# Changes to a minibinder for a DUF3293 protein

Target, a DUF3293 domain-containing protein from Methylophilaceae: MEDAVNHSVLHDAYMSTDYVVMSEPAFTLKVGIESSALSQLHKSYGVDSSVFITAWNPGSVPRSKIENEKRQVELMEILRFRSLDYFHAEGIHPSGQWPAEPSVLVLGLSLEAGKKLGRQFSQNAILWAGPDAKPTLVMINAL

Starting minibinder, 75 residues: MLSVYEIYKRFAEYLYRRAGDLTDSEVFQIFYFVRDYVESGGRVTDRYKYNYFERLLERYDLDFDDILRRYLEII

Predicted starting complex, target first:
């Protein structure tokens, strides 16, 4: 009962979130909405998929800024070590109840690799988009 | 020798003093742009990132040469 309620609340929050990509021009992703800007970015980088991911607030539990910063730096160094193309990003909740979450859009990452990376950083969900540039919410672990 | 996080922390503190309204994502953007710029020997060719970075610095009245100098002093 409690897990189902928490999952539903988290799912609704993810569905209403703005996923802003810090590219020029900047663009916003929404779950289930095809993005021409994302499609263009995929084409420009010669990829057909991408993952929107963060290391912030593992398990969707608020952490200190210092802990979150350390985690986000760890994520970025993994991406750079693997020579993955990325854009900085942020998740913005429309309610304004949470601060914007620093995030990253990782280009050319498969769904399986994205899920593995999300599990490594204890994230409840990632956003994945394939060739249709239509972001899909992917729940990694149920609460 | 400083870890990447320790370099980030000192650099972020410098940025926040210059522009207190910077978001965490904007600080990561600036830090990693400068870090990539230095590691590439100043050869940044990704216009999607470069153009965003330029507009970000302009928005906050930040000077690239000052930022780069500060980063190099830390590492």
């Amino acid at each position: 009962m409690e897990d189902a309620v928490n999952h539903s609340v988290l799912h609704d929050a993810y569905m209403s979130t703005d996923y802003v990509v810090m590219s020029e021009p900047a663009f916003t992703l929404k779950v289930g909405i095809e993005s021409s800007a994302l499609s263009q970015l995929h084409k420009s980088y010669g990829v057909d998929s991408s993952v929107f991911i963060t290391a912030w607030n593992p398990g969707s539990v608020p952490r200190s800024k210092i802990e979150n910063e350390k985690r986000q730096v760890e994520l970025m160094e993994i991406l750079r070590f693997r020579s993955l193309d990325y854009f900085h990003a942020e998740g913005i909740h429309p309610s304004g109840q949470w601060p914007a979450e620093p995030s990253v859009l990782v280009l050319g990452l498969s769904l399986e690799a994205g899920k593995k990376l999300g599990r490594q950083f204890s994230q409840n969900a990632i956003l994945w988009a394939g060739p249709d540039a239509k972001p899909t919410l992917v729940m990694i672990n149920a609460l | 020798m400083l870890s990447v996080y320790e370099i980030y922390k000192r650099f972020a503190e410098y940025l926040y003093r210059r522009a207190g309204d910077l978001t965490d994502s904007e600080v990561f953007q600036i830090f990693y742009f400068v870090r990539d710029y230095v590691e590439s020997g100043g050869r940044v060719t990704d216009r999607y990132k470069y153009n965003y970075f330029e507009r970000l610095l302009e928005r906050y009245d930040l000077d690239f040469d000052d930022i780069l100098r500060r980063y190099l002093e830390i590492i």

The binder's first two helices lay against a target helix bearing Lys65, Glu69, Val73, Met76, Glu77 and Arg80, with helix 2 also reaching the target's Trp56 and strand residues His88, Glu90 and Pro102. Binder helix 3 met the target's Met22 to Glu24 loop and a patch around Leu41 and Phe87. Every structure and outcome here was computed, with no measured affinity behind it.

## Round 1: Tyr32 to Thr, Tyr48 to Asn

Changing Tyr32 to Thr and Tyr48 to Asn gave a large predicted loss against the start. Thr32 still touched target Met76 and hydrogen-bonded to His88, but lost Arg80 and Glu77. Asn48 kept only target Phe87, giving up Glu24, Leu41, Ser44 and Tyr45. Reduced packing at either position could have been responsible.

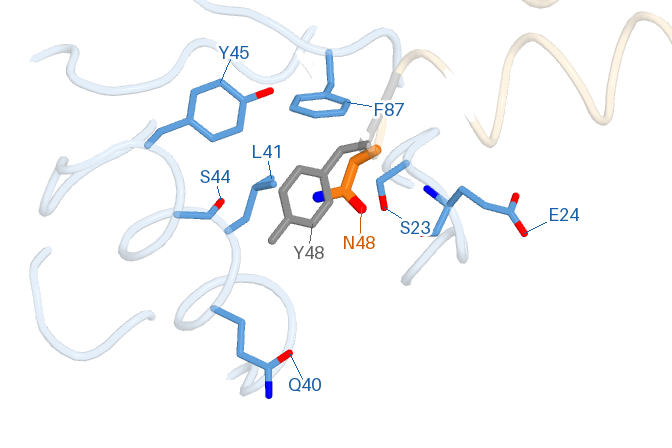
Binder Tyr48 (gray) to Asn (orange), with target residues including Leu41, Ser44 and Phe87 in blue. Throughout, dashed lines are the polar contacts of just the one model drawn; the description keeps to bonds found in a majority of the models.

## Round 2: Ser25 to Val, Phe28 to His

Ser25 to Val with Phe28 to His came out far behind in the prediction. The variant could not be placed reliably. Ser25 had hydrogen-bonded to target Glu90, and Phe28 had nestled among target Trp56, Glu69, Gln72 and Pro102, where a more polar ring may fit poorly.

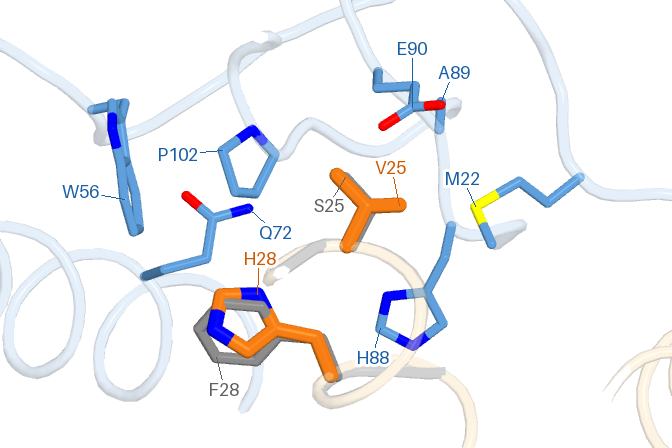
Ser25 to Val and Phe28 to His, overlaid on the earlier pose near target Trp56, Glu90 and Pro102.

## Round 3: Tyr5 to Asp, Asp36 to Met

Together, Tyr5 to Asp and Asp36 to Met were expected to hurt badly. No dependable binding arrangement emerged. Tyr5 had rested on target Glu69 and Lys70, and Asp36 had paired with target Arg80. Replacing a ring with an acid beside Glu69 may have traded packing for repulsion.

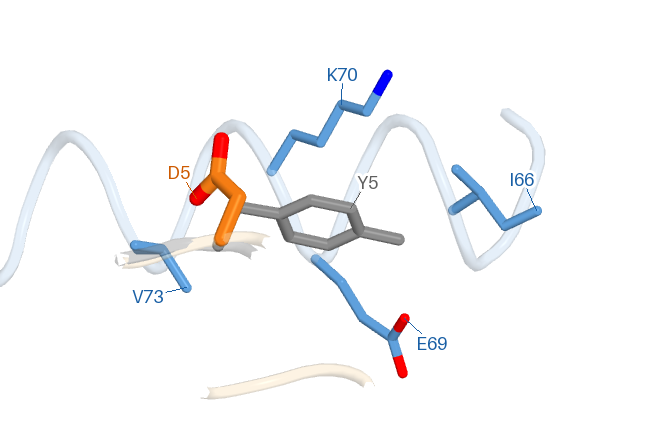
Tyr5 to Asp, overlaid on the earlier pose beside target Glu69, Lys70 and Val73.

## Round 4: Phe28 to Tyr, Tyr52 to Asn

Phe28 to Tyr plus Tyr52 to Asn was far inferior by the score. Tyr28 retained only target Glu69, leaving Trp56, Gln72 and Pro102. Asn52 lost the old ring's packing against target Met22 and Ser23, so both changes were suspects.

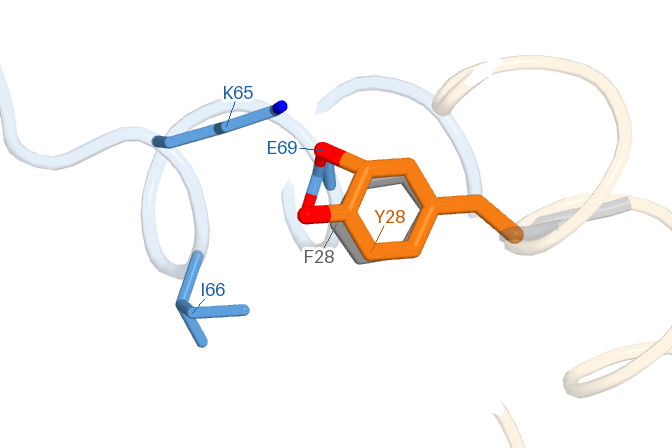
Phe28 to Tyr near target Lys65, Ile66 and Glu69, with the old binder overlaid on the new pose.

## Round 5: Arg35 to Asn

Arg35 to Asn was predicted to destabilize the complex. Arginine had formed a salt bridge with target Glu77 while lying against the like-charged Arg80. Asparagine hydrogen-bonded to Arg80 instead, and binder Asp36 lost its bond to target Tyr86. Which difference mattered was unclear.

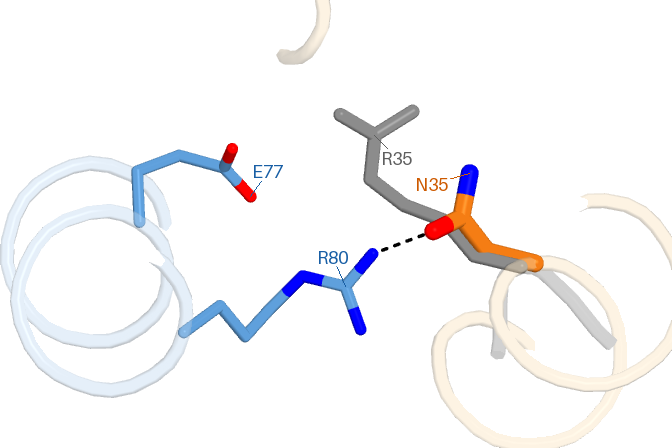
Arg35 to Asn beside target Glu77 and Arg80.

## Round 6: Gln29 to Asn

Gln29 to Asn came out ahead in the prediction and became the running best. Both amides leaned from helix 2 onto target His88. The shorter one may have fitted more comfortably, but the contacts did not explain the gain.

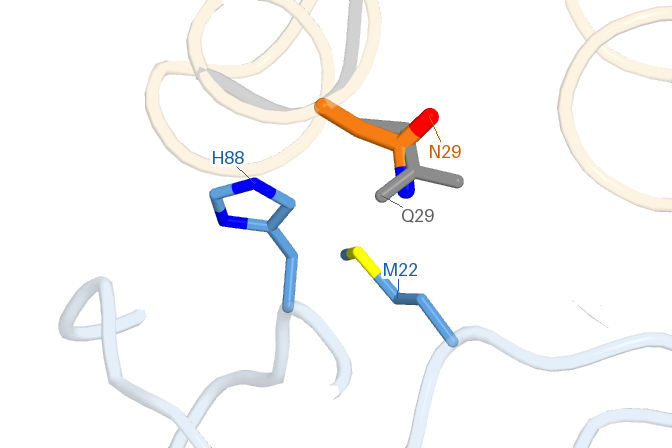
Gln29 to Asn near target Met22 and His88.

## Round 7: Tyr48 to Arg

Tyr48 to Arg left the prediction about level, so the running best stood. Like tyrosine, arginine touched target Leu41 and Phe87 and hydrogen-bonded to Ser44, though the backbone bond to Glu24 disappeared. Its long hydrocarbon stem plausibly stood in for the ring.

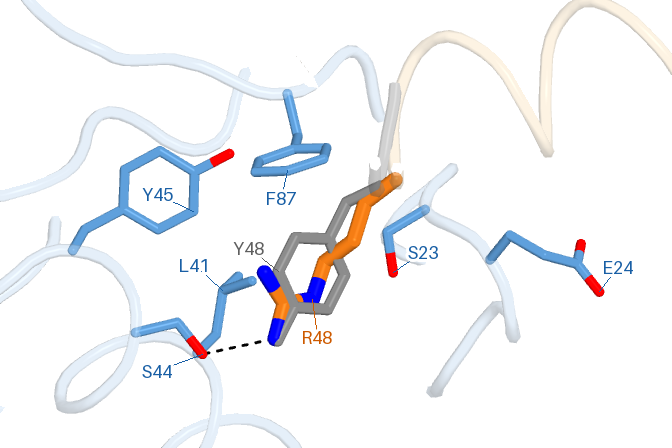
Tyr48 to Arg among target Glu24, Leu41, Ser44 and Phe87.

## Round 8: Asp36 to Ser, Arg55 to Val

A large predicted loss followed Asp36 to Ser and Arg55 to Val. Their respective salt bridges to target Arg80 and Glu24 vanished, with nothing steady replacing them. The binder shifted, and its Ser25 and Tyr48 also lost hydrogen bonds. The two effects could not be separated.

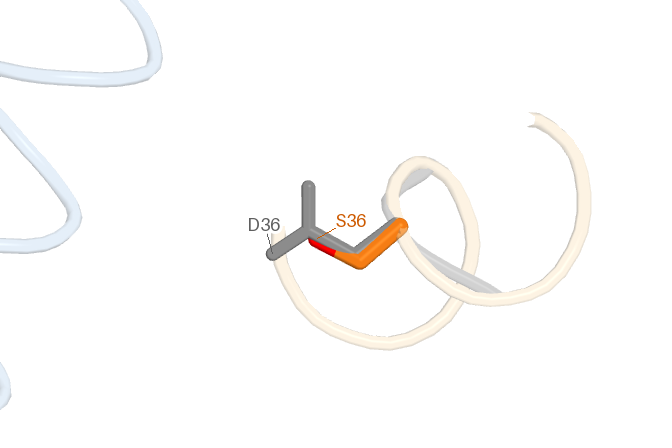
Asp36 to Ser, with the old binder overlaid on the new pose and no target residue near enough to draw.

## Round 9: Val4 to Ala, Arg35 to Val

Val4 to Ala with Arg35 to Val made little predicted difference and was not kept. Ala4 held target Glu77 but lost Val73. Val35 touched target Arg80 without the old charge repulsion or the Glu77 salt bridge, suggesting that losing this bridge did not alone explain round 5.

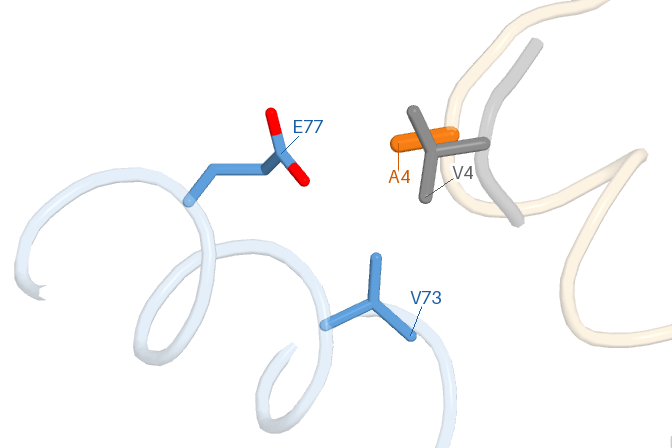
Val4 to Ala beside target Val73 and Glu77.

## Round 10: Phe28 to Tyr

On its own, Phe28 to Tyr was predicted to destabilize the complex severely. The binder's placement became uncertain. As only a hydroxyl was added, the space by target Trp56 and Pro102 probably could not accommodate the extra length or polarity.

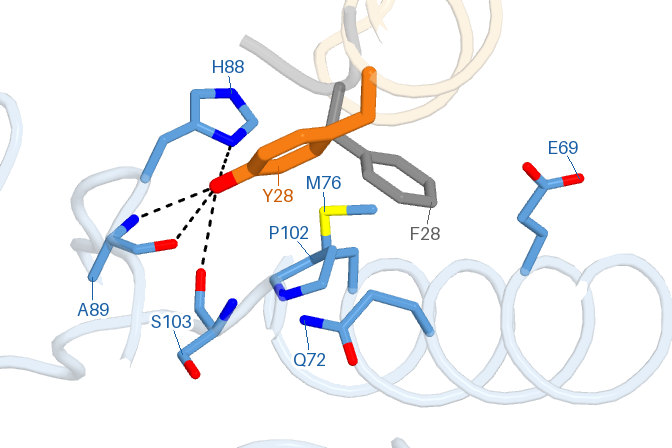
Phe28 to Tyr among target Gln72, Met76, His88 and Pro102.

## Round 11: Ser25 to Gly, Tyr48 to Arg

Ser25 to Gly with Tyr48 to Arg was superior by the score, and both joined Asn29 in the running best. Arg48 preserved tyrosine's contacts. Gly25 gave up serine's hydrogen bond and only grazed the target, but binder Thr23 now bonded to target Glu90, and binder Asp24 settled against target Trp56 and Pro102. Since Arg48 alone had been neutral, glycine probably drove the gain by letting helix 2 sit closer, although the two may have cooperated.

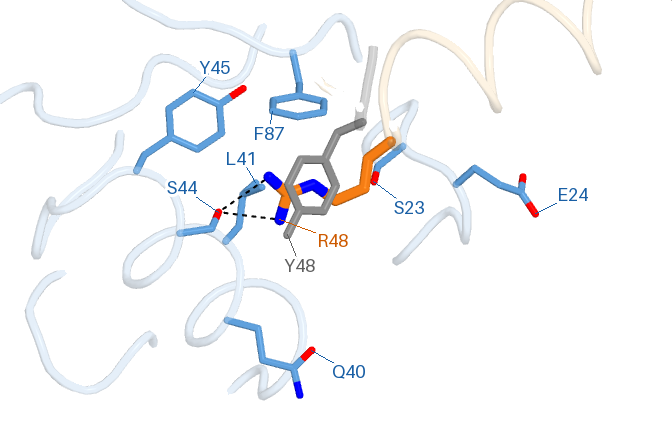
Tyr48 to Arg with target Glu24, Leu41, Ser44 and Phe87.

## Round 12: Tyr5 to Asn, Phe28 to Val

Tyr5 to Asn and Phe28 to Val fell far behind the new running best in the prediction. Both rings had covered target Glu69 and Val73, and neither smaller replacement held a lasting contact. The binder moved, and its Lys9 lost a salt bridge to target Glu69.

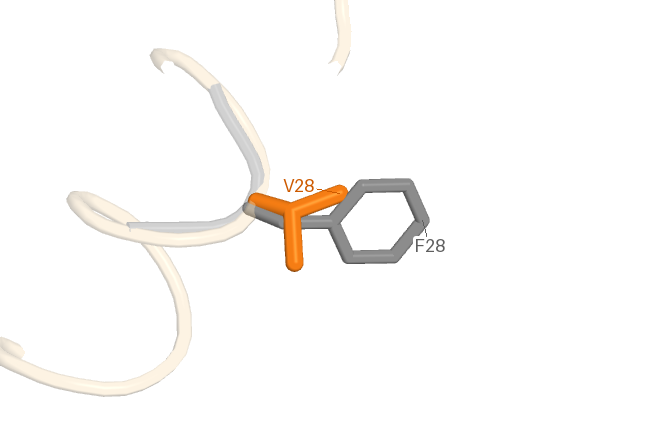
Phe28 to Val, with the old binder overlaid on the new pose and no target residue within drawing range.

## Round 13: Asn29 to Ala

Asn29 to Ala was expected to hurt. Asparagine by now touched both target Met22 and His88, whereas alanine reached only His88. Together with round 6, this suggested a preference for intermediate size.

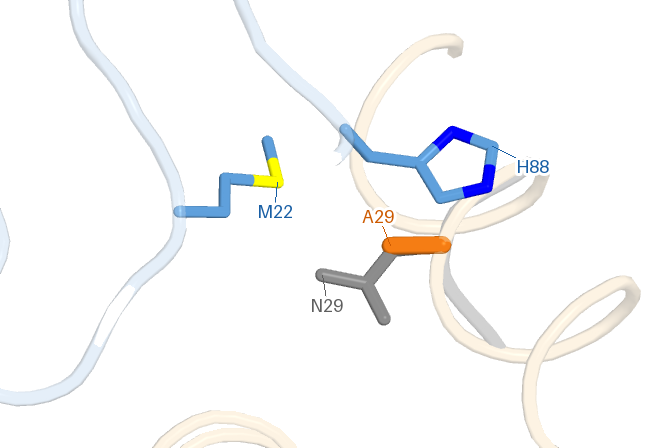
Asn29 to Ala near target Met22 and His88.

## Round 14: Asp24 to Glu, Asp46 to Ala

Changing binder Asp24 to Glu and Asp46 to Ala brought a predicted loss. The longer acid kept the same partners, including target Lys65. In the binder's loop, Ala46 lost the hydrogen bond to target Tyr45, and nearby Arg48 lost its bond to target Ser44. These losses may have outweighed a new bond from binder Tyr5 to target Glu69.

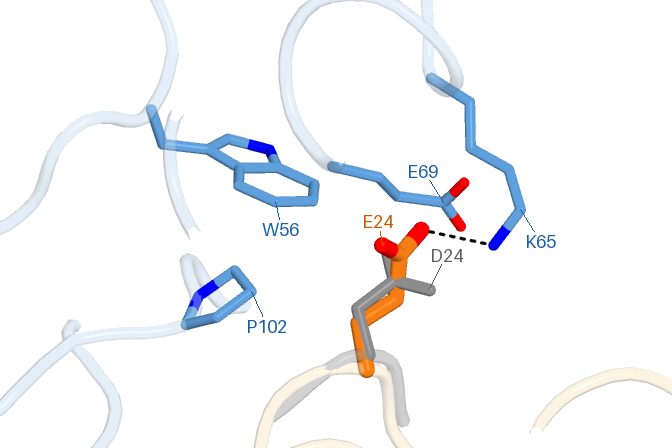
Asp24 to Glu among target Trp56, Lys65, Glu69 and Pro102.

## Round 15: Arg55 to Lys

Arg55 to Lys roughly tied by the score and was not adopted. Lysine preserved the packing and salt bridge between helix 3 and target Glu24, so either positive side chain seemed adequate.

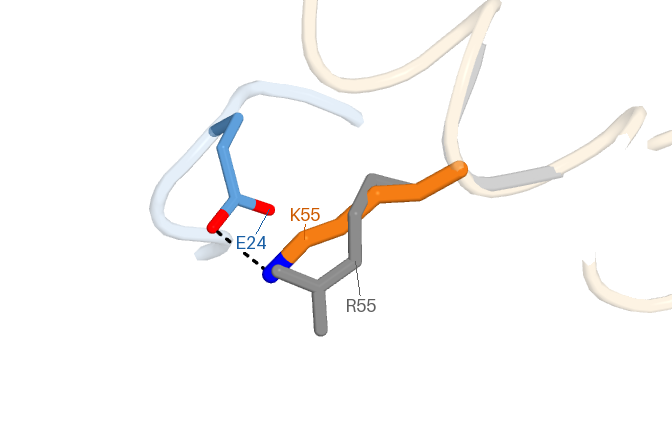
Arg55 to Lys beside target Glu24.

## Round 16: Tyr32 to Val

Tyr32 to Val produced a large predicted loss. No trustworthy pose remained. Tyrosine had spanned target Met76, Arg80 and His88 and hydrogen-bonded to Glu77. Valine, short and branched like the threonine of round 1, presumably could not cover that surface.

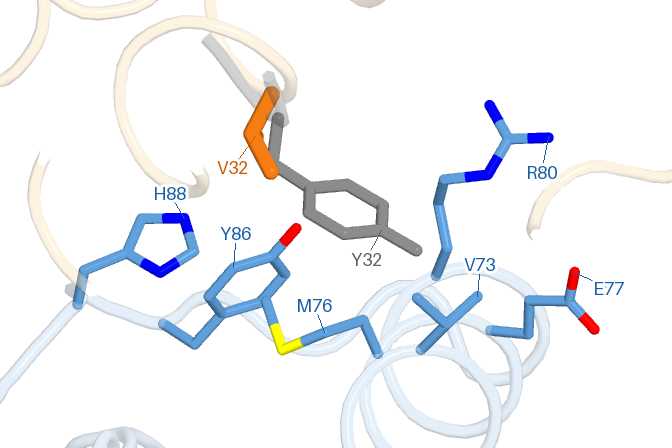
Tyr32 to Val among target Met76, Glu77, Arg80 and His88.

## Round 17: Asp36 to Phe

Asp36 to Phe was about neutral in the prediction and was not kept. The salt bridge to target Arg80 and the bond to Tyr86 disappeared, while binder Tyr16 gained contact with target Lys65. Asp36 thus looked dispensable, pointing tentatively to the Tyr5 and Arg55 changes in rounds 3 and 8.

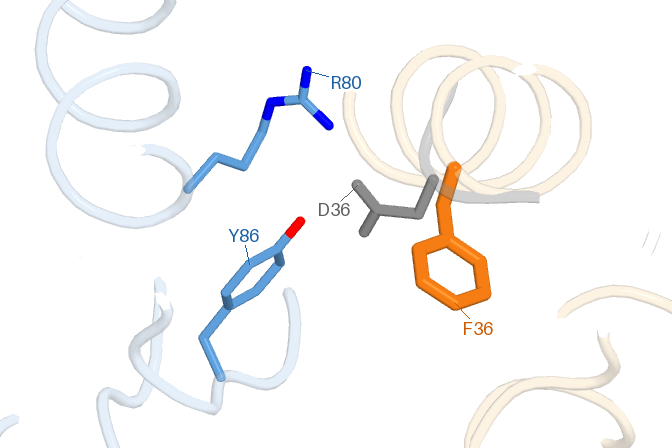
Asp36 to Phe near target Arg80 and Tyr86.

## Final design: Ser25 to Gly, Gln29 to Asn, Tyr48 to Arg

The best design overall came from round 11. It was superior to the start by the score and had a confidently predicted interface.

Final sequence: MLSVYEIYKRFAEYLYRRAGDLTDGEVFNIFYFVRDYVESGGRVTDRRKYNYFERLLERYDLDFDDILRRYLEII

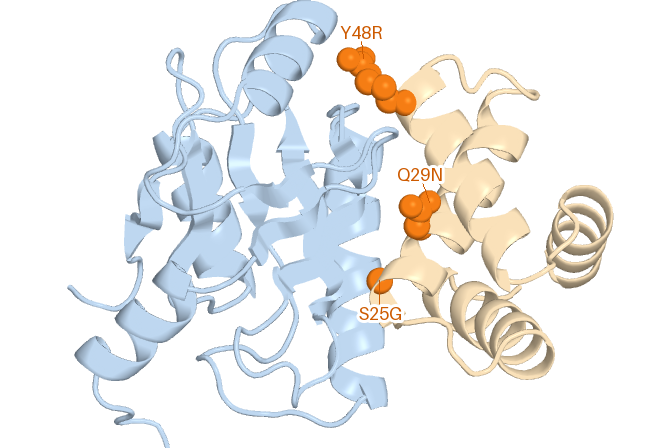
The final complex, with the target pale blue, the binder pale orange and side chains differing from the start as orange spheres.

## What the predictions favored

Binder Phe28 and Tyr32 in helix 2 carried the modelled interface most clearly: a nonpolar ring by target Trp56 and Pro102, and a hydrogen-bonding ring across target Met76, Glu77 and His88. Nearby, the predictions favored asparagine at binder position 29 and, alongside Arg48, glycine at 25.

Binder position 48 accepted tyrosine or arginine, both large with a polar tip. A ring at position 5 and a positive charge at 55, facing target Glu24, looked worth keeping, though they were removed only in paired changes. Positions 4 and 36 appeared more forgiving, while 35 tolerated valine in a pair but not asparagine alone.

Above all, the predictions argued against adding a hydroxyl to Phe28 or trading Tyr32 for a short, branched side chain. Every design that replaced either ring came out far behind.